The starting design is an 84-residue minibinder set against a DUF4258 domain-containing protein from Bacillota.

Target sequence: MKGLITINDFPYNINDLKNACKNKKIIWKEHATQRLLQRKILRDEVIQCVLNGEIIENYISDKPFASCLVFGYRGIDKPLHVVCSFDDEYIYIITAYIPDTIKFYDDLKTRKEN

Starting binder sequence: MKYSPEAIEVLRQLRGMSFKEQKEFFRELFREMREERRELARQGELTGEIKAELQALMDQYDAIYYDVIAGDLDLDDEFFARLN

The predicted pose of the binder on its target:
């Protein structure tokens, strides 16, 4: 077990993401804007997903900037996956999509490996 | 489809990989892209059209990463049939 986590390896805290949303410190990446339009997902639905959501995966070492996958709901029985990052002040919405069971088990939180 | 030939080749390579392998592929791909950008800058060649073309390619790889690793894009026979 590692004794210390560097700032670049530190997993995001869901409460920091929720607080950024509550404080309207939200940056919508161009990729997110395009995908939300294509998928007919409202920005308010993304925000609600984060506000009631949980981080289910971290993408720490794949790219220079970390990101994470948030699972939550955009309405009753309407799950959503949101990909975002955090810079200690702003949440950055990178993309969002309606999850299915091709890549995730029925809980839509546990990825199918192999 | 809107993918460049380079991006199509990345998609073909990703198809045969597990999730863990795909993450490692992107880790190396982005490292190589950063190194190429730094080398071009050192040589004074990161200008104009070269800079724009490299950025466009990096943006395509970034979009594929989020569509495939963190997103909902499935690299199945139907997807690749539409590319060809």
């Amino acid at each position: 077990m590692k004794g210390l986590i560097t700032i670049n390896d530190f997993p995001y805290n869901i409460n920091d993401l929720k607080n950024a949303c509550k404080n309207k410190k939200i940056i919508w990446k161009e990729h997110a804007t395009q995908r939300l339009l294509q998928r007919k997902i409202l920005r308010d639905e993304v925000i609600q997903c984060v506000l009631n959501g949980e981080i289910i995966e971290n993408y720490i070492s794949d790219k220079p900037f970390a990101s994470c996958l948030v699972f939550g709901y955009r309405g009753i029985d309407k799950p959503l996956h949101v990909v975002c990052s955090f810079d200690d002040e702003y949440i950055y919405i990178i993309t969002a999509y309606i999850p299915d069971t091709i890549k995730f088990y029925d809980d839509l939180k546990t990825r199918k490996e192999n | 489809m809107k993918y460049s030939p380079e991006a199509i080749e990345v998609l073909r390579q990703l198809r045969g990989m597990s999730f863990k392998e795909q993450k490692e592929f992107f880790r190396e791909l982005f490292r190589e892209m950063r190194e190429e950008r730094r080398e071009l800058a050192r040589q004074g060649e990161l200008t104009g059209e070269i800079k724009a073309e490299l950025q466009a390619l990096m943006d395509q790889y970034d979009a594929i990463y989020y569509d495939v690793i963190a997103g909902d894009l499935d690299l199945d026979d139907e997807f690749f049939a539409r590319l060809n």

The binder meets the target mainly through helices 2 and 3 and the loop that follows. Its K23, F30 and R34 lie along the target loop at D62, K63 and P64, while its Y66, I69 and A70 reach the strands bearing target Y59, V83 and I94. Binder D62, D67 and D72 form salt bridges with target K63, R35 and R39, respectively. All structures and binding changes here are computed predictions, not experimental observations.

## Round 1: Helix 3 and the next loop

Problem: Do Y66→Q, V68→E and D72→M leave the binder's affinity intact?

Solution: No, predicted affinity drops. Binder Q66 touches target Y59 and V83 but loses the tyrosine's contacts with K63 and I94. Binder E68 gives up a backbone hydrogen bond to target K103, and M72 cannot keep the salt bridge to target R39. The pose also shifts, and no single substitution can be blamed. The starting design remains the current lead.

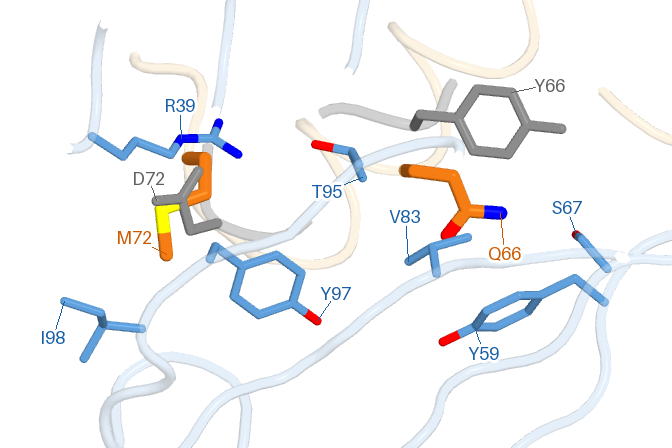
Y66→Q and D72→M near target R39, Y59, V83 and Y97, with old side chains gray, new ones orange and target residues blue. Each close-up shows one of several predicted models, with close polar atoms joined by dashes; the text goes by what most predictions agree on, which may be fewer bonds.

## Round 2: Position 23

Problem: Is the K23→M variant going to bind the target worse?

Solution: No, it is predicted to bind better, and becomes the current lead. The lysine rests against target D62, whereas the methionine has no lasting contact. The binder resettles, bringing its F19, R31 and Y66 against target Y59, D62 and H31, respectively. This new seating may explain the gain, despite lost hydrogen bonds to target D62 and Y97.

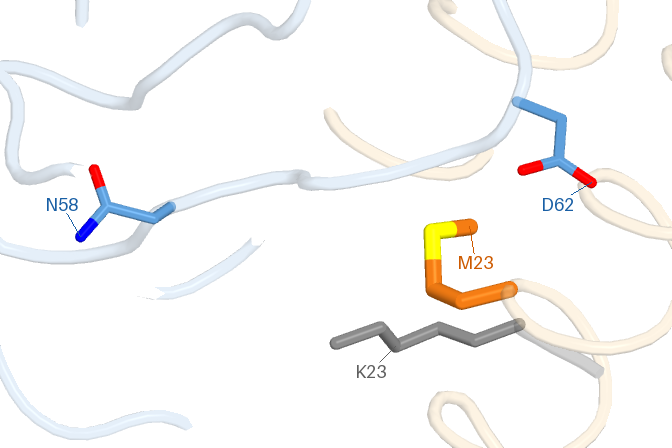
K23→M beside target N58 and D62.

## Round 3: Position 69

Problem: Does the I69→V variant lose affinity for the target?

Solution: Yes, modelled affinity is lost. Both side chains lean on target Y59, and binder Y66 even gains a hydrogen bond to target S67. Valine, one carbon smaller, may fill the space less snugly.

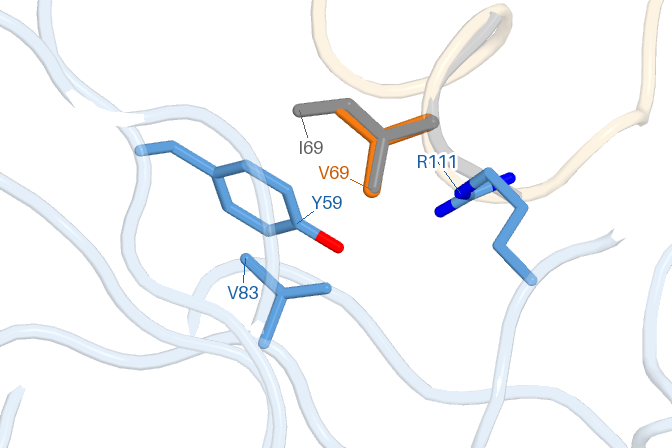
I69→V among target Y59, V83 and R111.

## Round 4: Along helix 3

Problem: Do D59→G, D62→Q and Y65→M leave affinity intact?

Solution: No, predicted affinity actually increases, and all three join the current lead. Binder position 65 moves from target K63 to I60, a good hydrophobic match for methionine. Binder Q62 drops the salt bridge to target K63 and only grazes F65, while binder position 59 stays out of contact. Binder Y66 also gains a hydrogen bond to target S67. The substitutions' separate contributions are unknown.

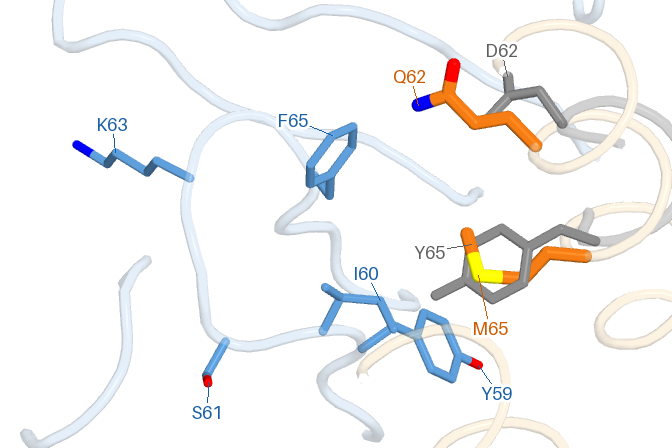
Y65→M and D62→Q near target I60, K63 and F65.

## Round 5: Position 30

Problem: Is the F30→Y variant going to bind worse?

Solution: No, computed binding is better, and Y30 is carried forward. The phenylalanine on helix 2 contacts target F65, while tyrosine reaches both F65 and I60. The slightly longer side chain seems to cover this hydrophobic patch more fully.

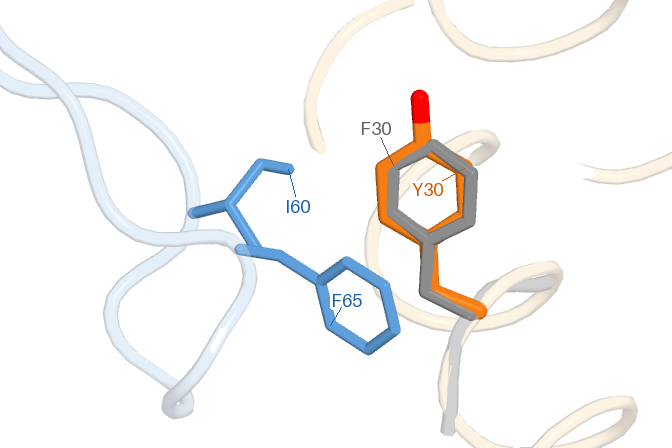
F30→Y beside target I60 and F65.

## Round 6: Position 43

Problem: Does the Q43→R variant lose affinity?

Solution: Yes, predicted affinity falls, so the current lead stays. Neither residue holds a contact with the target, and binder F19 gains a backbone hydrogen bond to target N114. The contacts do not explain the loss.

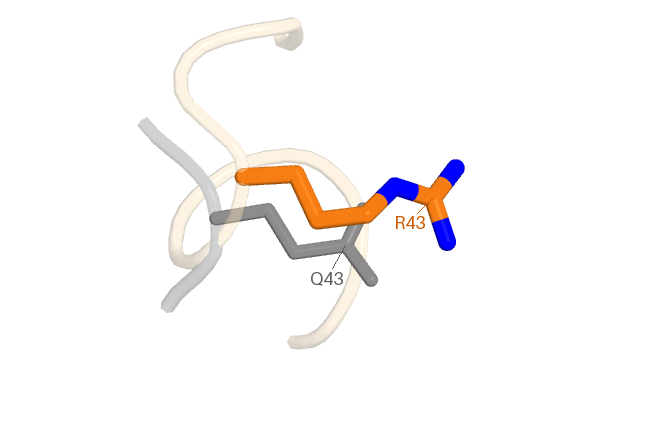
Q43→R, with no target residue near enough to draw.

## Round 7: Position 63

Problem: Does A63→T leave the binder's affinity intact?

Solution: Yes, modelled affinity is about the same. Alanine only brushes target H31, and threonine sits more fully against it without apparent benefit. The current lead keeps A63.

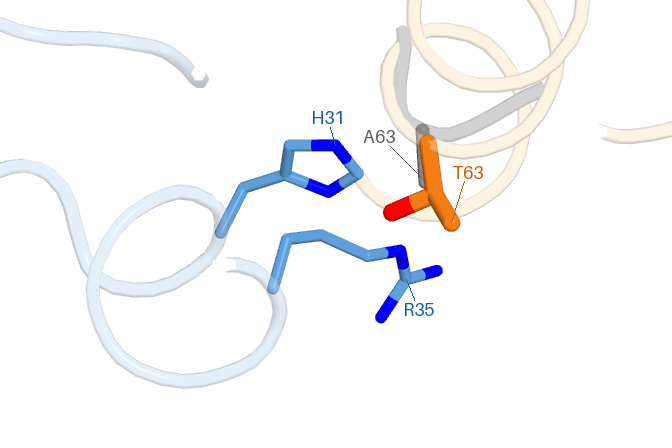
A63→T near target H31 and R35.

## Round 8: Positions 27, 30 and 59

Problem: Is the variant with R27→K, Y30→F and G59→D going to bind worse?

Solution: Yes, it is expected to bind worse. Binder position 27 makes only glancing contacts either way, and position 59 makes none. Restoring F30 removes the contact with target I60, which agrees with round 5, though the other substitutions may contribute.

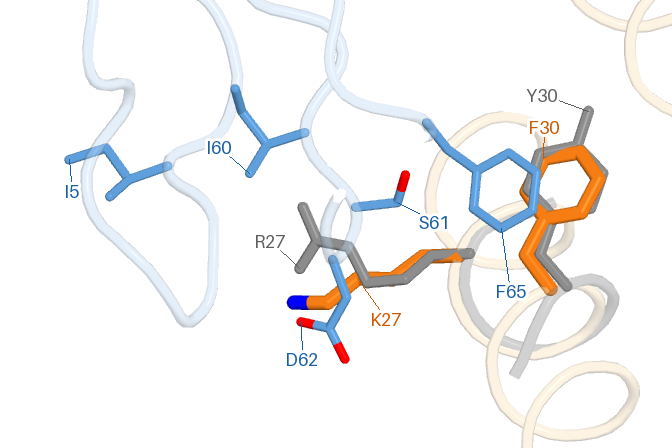
R27→K and Y30→F near target I5, I60, D62 and F65.

## Round 9: Position 50

Problem: Does the I50→V variant lose affinity for the target?

Solution: Yes, computed affinity declines. Neither side chain engages the target, yet binder R34 loses its hydrogen bond to the backbone of target K63. An indirect effect through the binder's own packing is possible, but the cause is unclear.

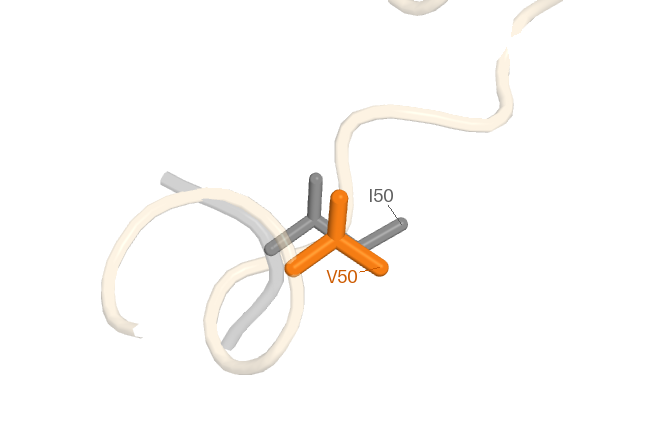
I50→V, with no target residue within drawing range.

## Round 10: Positions 30, 58 and 68

Problem: Do Y30→K, M58→F and V68→I leave affinity intact?

Solution: No, predicted affinity drops sharply. Binder K30 loses the tyrosine's hold on target I60 and F65, and binder F58 loses the methionine's contact with F65. Position 68 is out of contact either way. Binder M65 also leaves target I60, and Y66 loses its hydrogen bond. Uncovering the hydrophobic patch is a likely cause, though the substitutions cannot be separated.

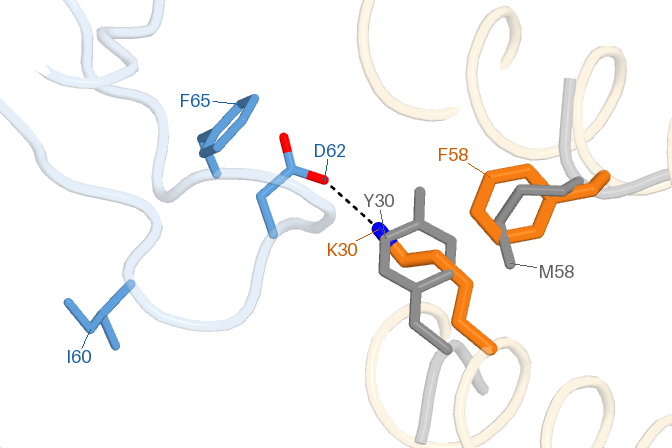
Y30→K and M58→F near target I60, D62 and F65.

## Round 11: Positions 18, 34 and 63

Problem: Is the variant with S18→T, R34→D and A63→T going to bind worse?

Solution: No, it is predicted to bind about equally, and is not adopted. Binder T18 and T63 make fuller contact with target N114 and H31. Binder position 34 trades its hydrogen bond to the target K63 backbone for contact with F65. That bond therefore seems dispensable, or at least replaceable.

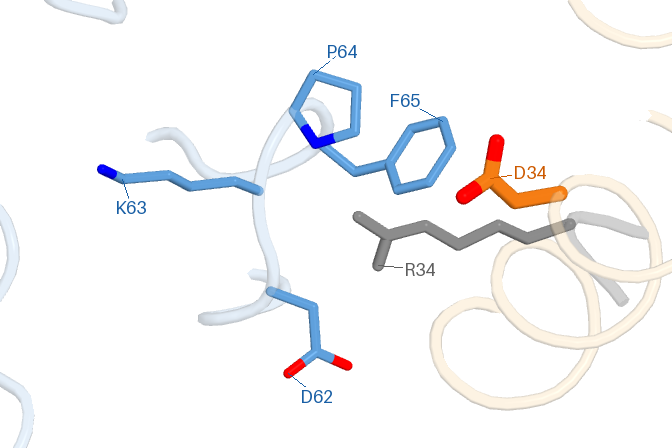
R34→D beside target D62, K63, P64 and F65.

## Round 12: Position 26

Problem: Does the F26→M variant lose affinity?

Solution: Yes, much of the modelled affinity is lost. Binder F26 only skims target I60, and methionine only skims F65. However, binder F19, Y30 and M58 lose their respective contacts with target Y59, I60 and F65. The ring may brace the side chains that form the interface.

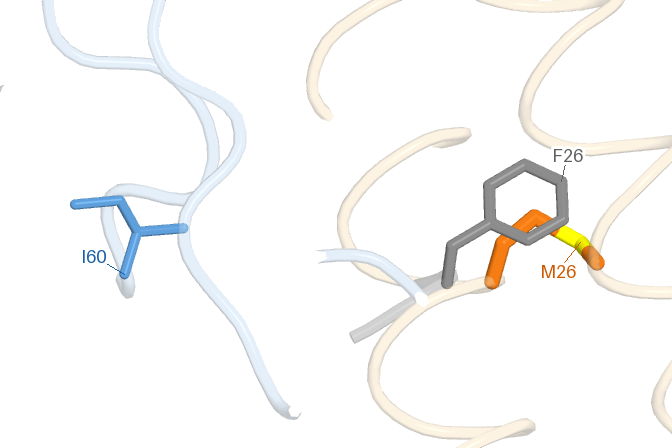
F26→M near target I60.

## Round 13: Positions 18, 26 and 66

Problem: Do S18→R, F26→L and Y66→F leave affinity intact?

Solution: No, computed affinity falls steeply. Lacking the hydroxyl, binder F66 keeps target V83 and I94 but loses H31 and the hydrogen bond to S67. Binder R18 settles against target N114, and L26 makes no lasting contact. As in round 12, binder F19 and Y30 leave target Y59 and I60, so replacing F26 may share the blame.

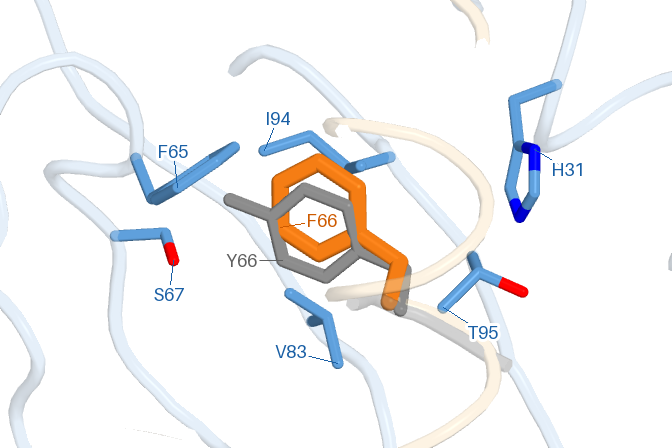
Y66→F among target H31, S67, V83 and I94.

## Round 14: Position 72

Problem: Is the D72→W variant going to bind the target worse?

Solution: Yes, predicted binding is worse. Tryptophan spreads across target R35, Q38 and R39 but sacrifices the aspartate's salt bridge to R39. This positively charged helix appears to favor an opposite charge over extra bulk.

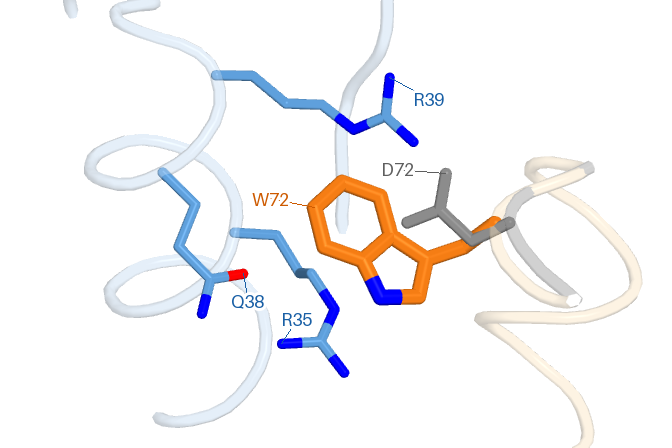
D72→W beside target R35, Q38 and R39.

## Round 15: Position 63 again

Problem: Does the A63→E variant lose affinity?

Solution: Yes, it loses predicted affinity. Glutamate meets target H31 more fully than alanine, but binder Y30 and M58 both part from target F65. Since threonine is tolerated here, the greater length or the charge may be unsettling the interface.

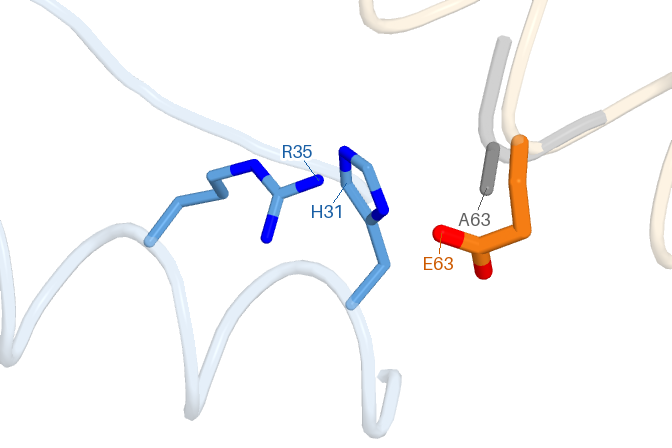
A63→E near target H31 and R35.

## Round 16: Position 19

Problem: Does F19→Q leave the binder's affinity intact?

Solution: No, modelled affinity drops a long way. The phenylalanine lies against target Y59 and R111. Glutamine hydrogen-bonds to R111 and touches target K103, but leaves Y59. The pose shifts, and binder M58 comes off target F65. New polar contacts, including a salt bridge from binder K20 to target E113, apparently cannot replace the ring's packing.

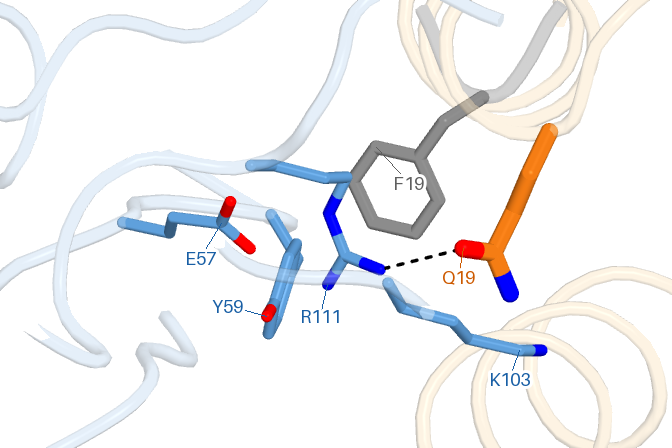
F19→Q among target E57, Y59, K103 and R111.

## Round 17: Position 20

Problem: Is the K20→F variant going to bind worse?

Solution: Yes, it is expected to bind worse. Lysine lightly touches target E113, whereas phenylalanine rests on target L4. A loose attraction between opposite charges may be worth more than the new hydrophobic contact.

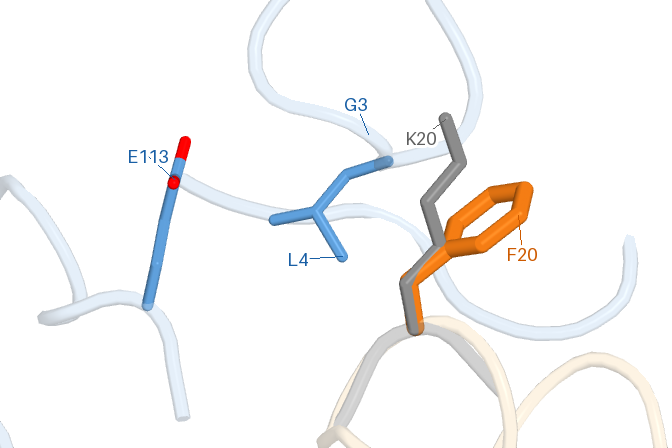
K20→F near target G3, L4 and E113.

## Round 18: Positions 18, 19 and 58

Problem: Does the variant with S18→L, F19→W and M58→L lose affinity?

Solution: Yes, the computed loss is large. Binder L18 makes fuller contact with target N114, and binder W19 retains target Y59 and R111. However, binder L58 lacks the methionine's contact with target F65, and binder Y30 loses F65 too. That may matter, though a poor fit of the larger tryptophan cannot be excluded.

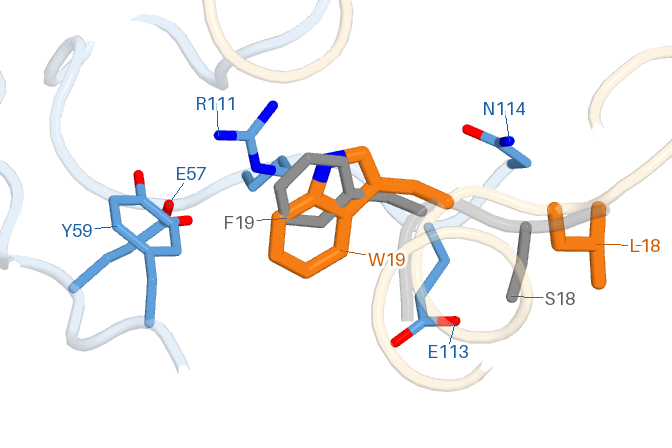
F19→W and S18→L near target Y59, R111 and N114.

## Round 19: Position 19 again

Problem: Does F19→Y leave affinity intact?

Solution: No, predicted affinity drops greatly. Tyrosine stays against target R111 and hydrogen-bonds to it, but leaves target Y59, which binder M23 now touches. Binder Y30 also loses target F65. As with glutamine, a hydrogen bond seems a poor exchange for phenylalanine's fit against Y59.

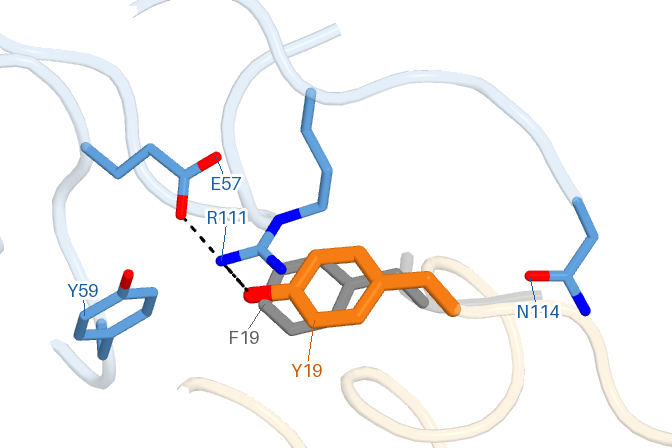
F19→Y among target E57, Y59, R111 and N114.

## What the target wants

The best design is the current lead from round 5, carrying K23→M, F30→Y, D59→G, D62→Q and Y65→M. It is predicted to bind far better than the start, and its interface is modelled with confidence.

Final binder sequence: MKYSPEAIEVLRQLRGMSFKEQMEFFRELYREMREERRELARQGELTGEIKAELQALMGQYQAIMYDVIAGDLDLDDEFFARLN

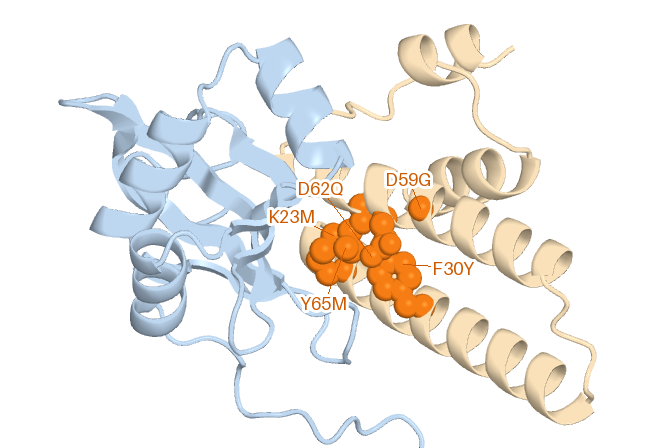
The final complex, with the target pale blue, the binder pale orange and side chains that differ from the start as orange spheres.

The predictions favor hydrophobic cover for target I60 and F65, supplied by binder Y30, M58 and M65 and probably supported by F26. Against target Y59, they favor phenylalanine at binder position 19 and isoleucine at 69, whose backbone also hydrogen-bonds to target R111. Methionine is preferred to lysine at binder position 23, apparently through its effect on the pose.

Binder Y66 sits among target H31, V83 and I94 and hydrogen-bonds to S67, although its replacements are tested only in combination. Binder A70 rests on target Y97, and the acidic D67 and D72 pair with target R35 and R39. The hydrogen bond from binder R34 looks less essential.

The predictions disfavor replacing binder F19 or F26, even with similar side chains, as well as shortening I69, putting glutamate at 63, or trading the charges at 20 and 72 for aromatic bulk. Positions without target contacts, such as 43 and 50, also call for care. Overall, they favor preserving the packing on target Y59, I60 and F65 over adding polar contacts at its expense.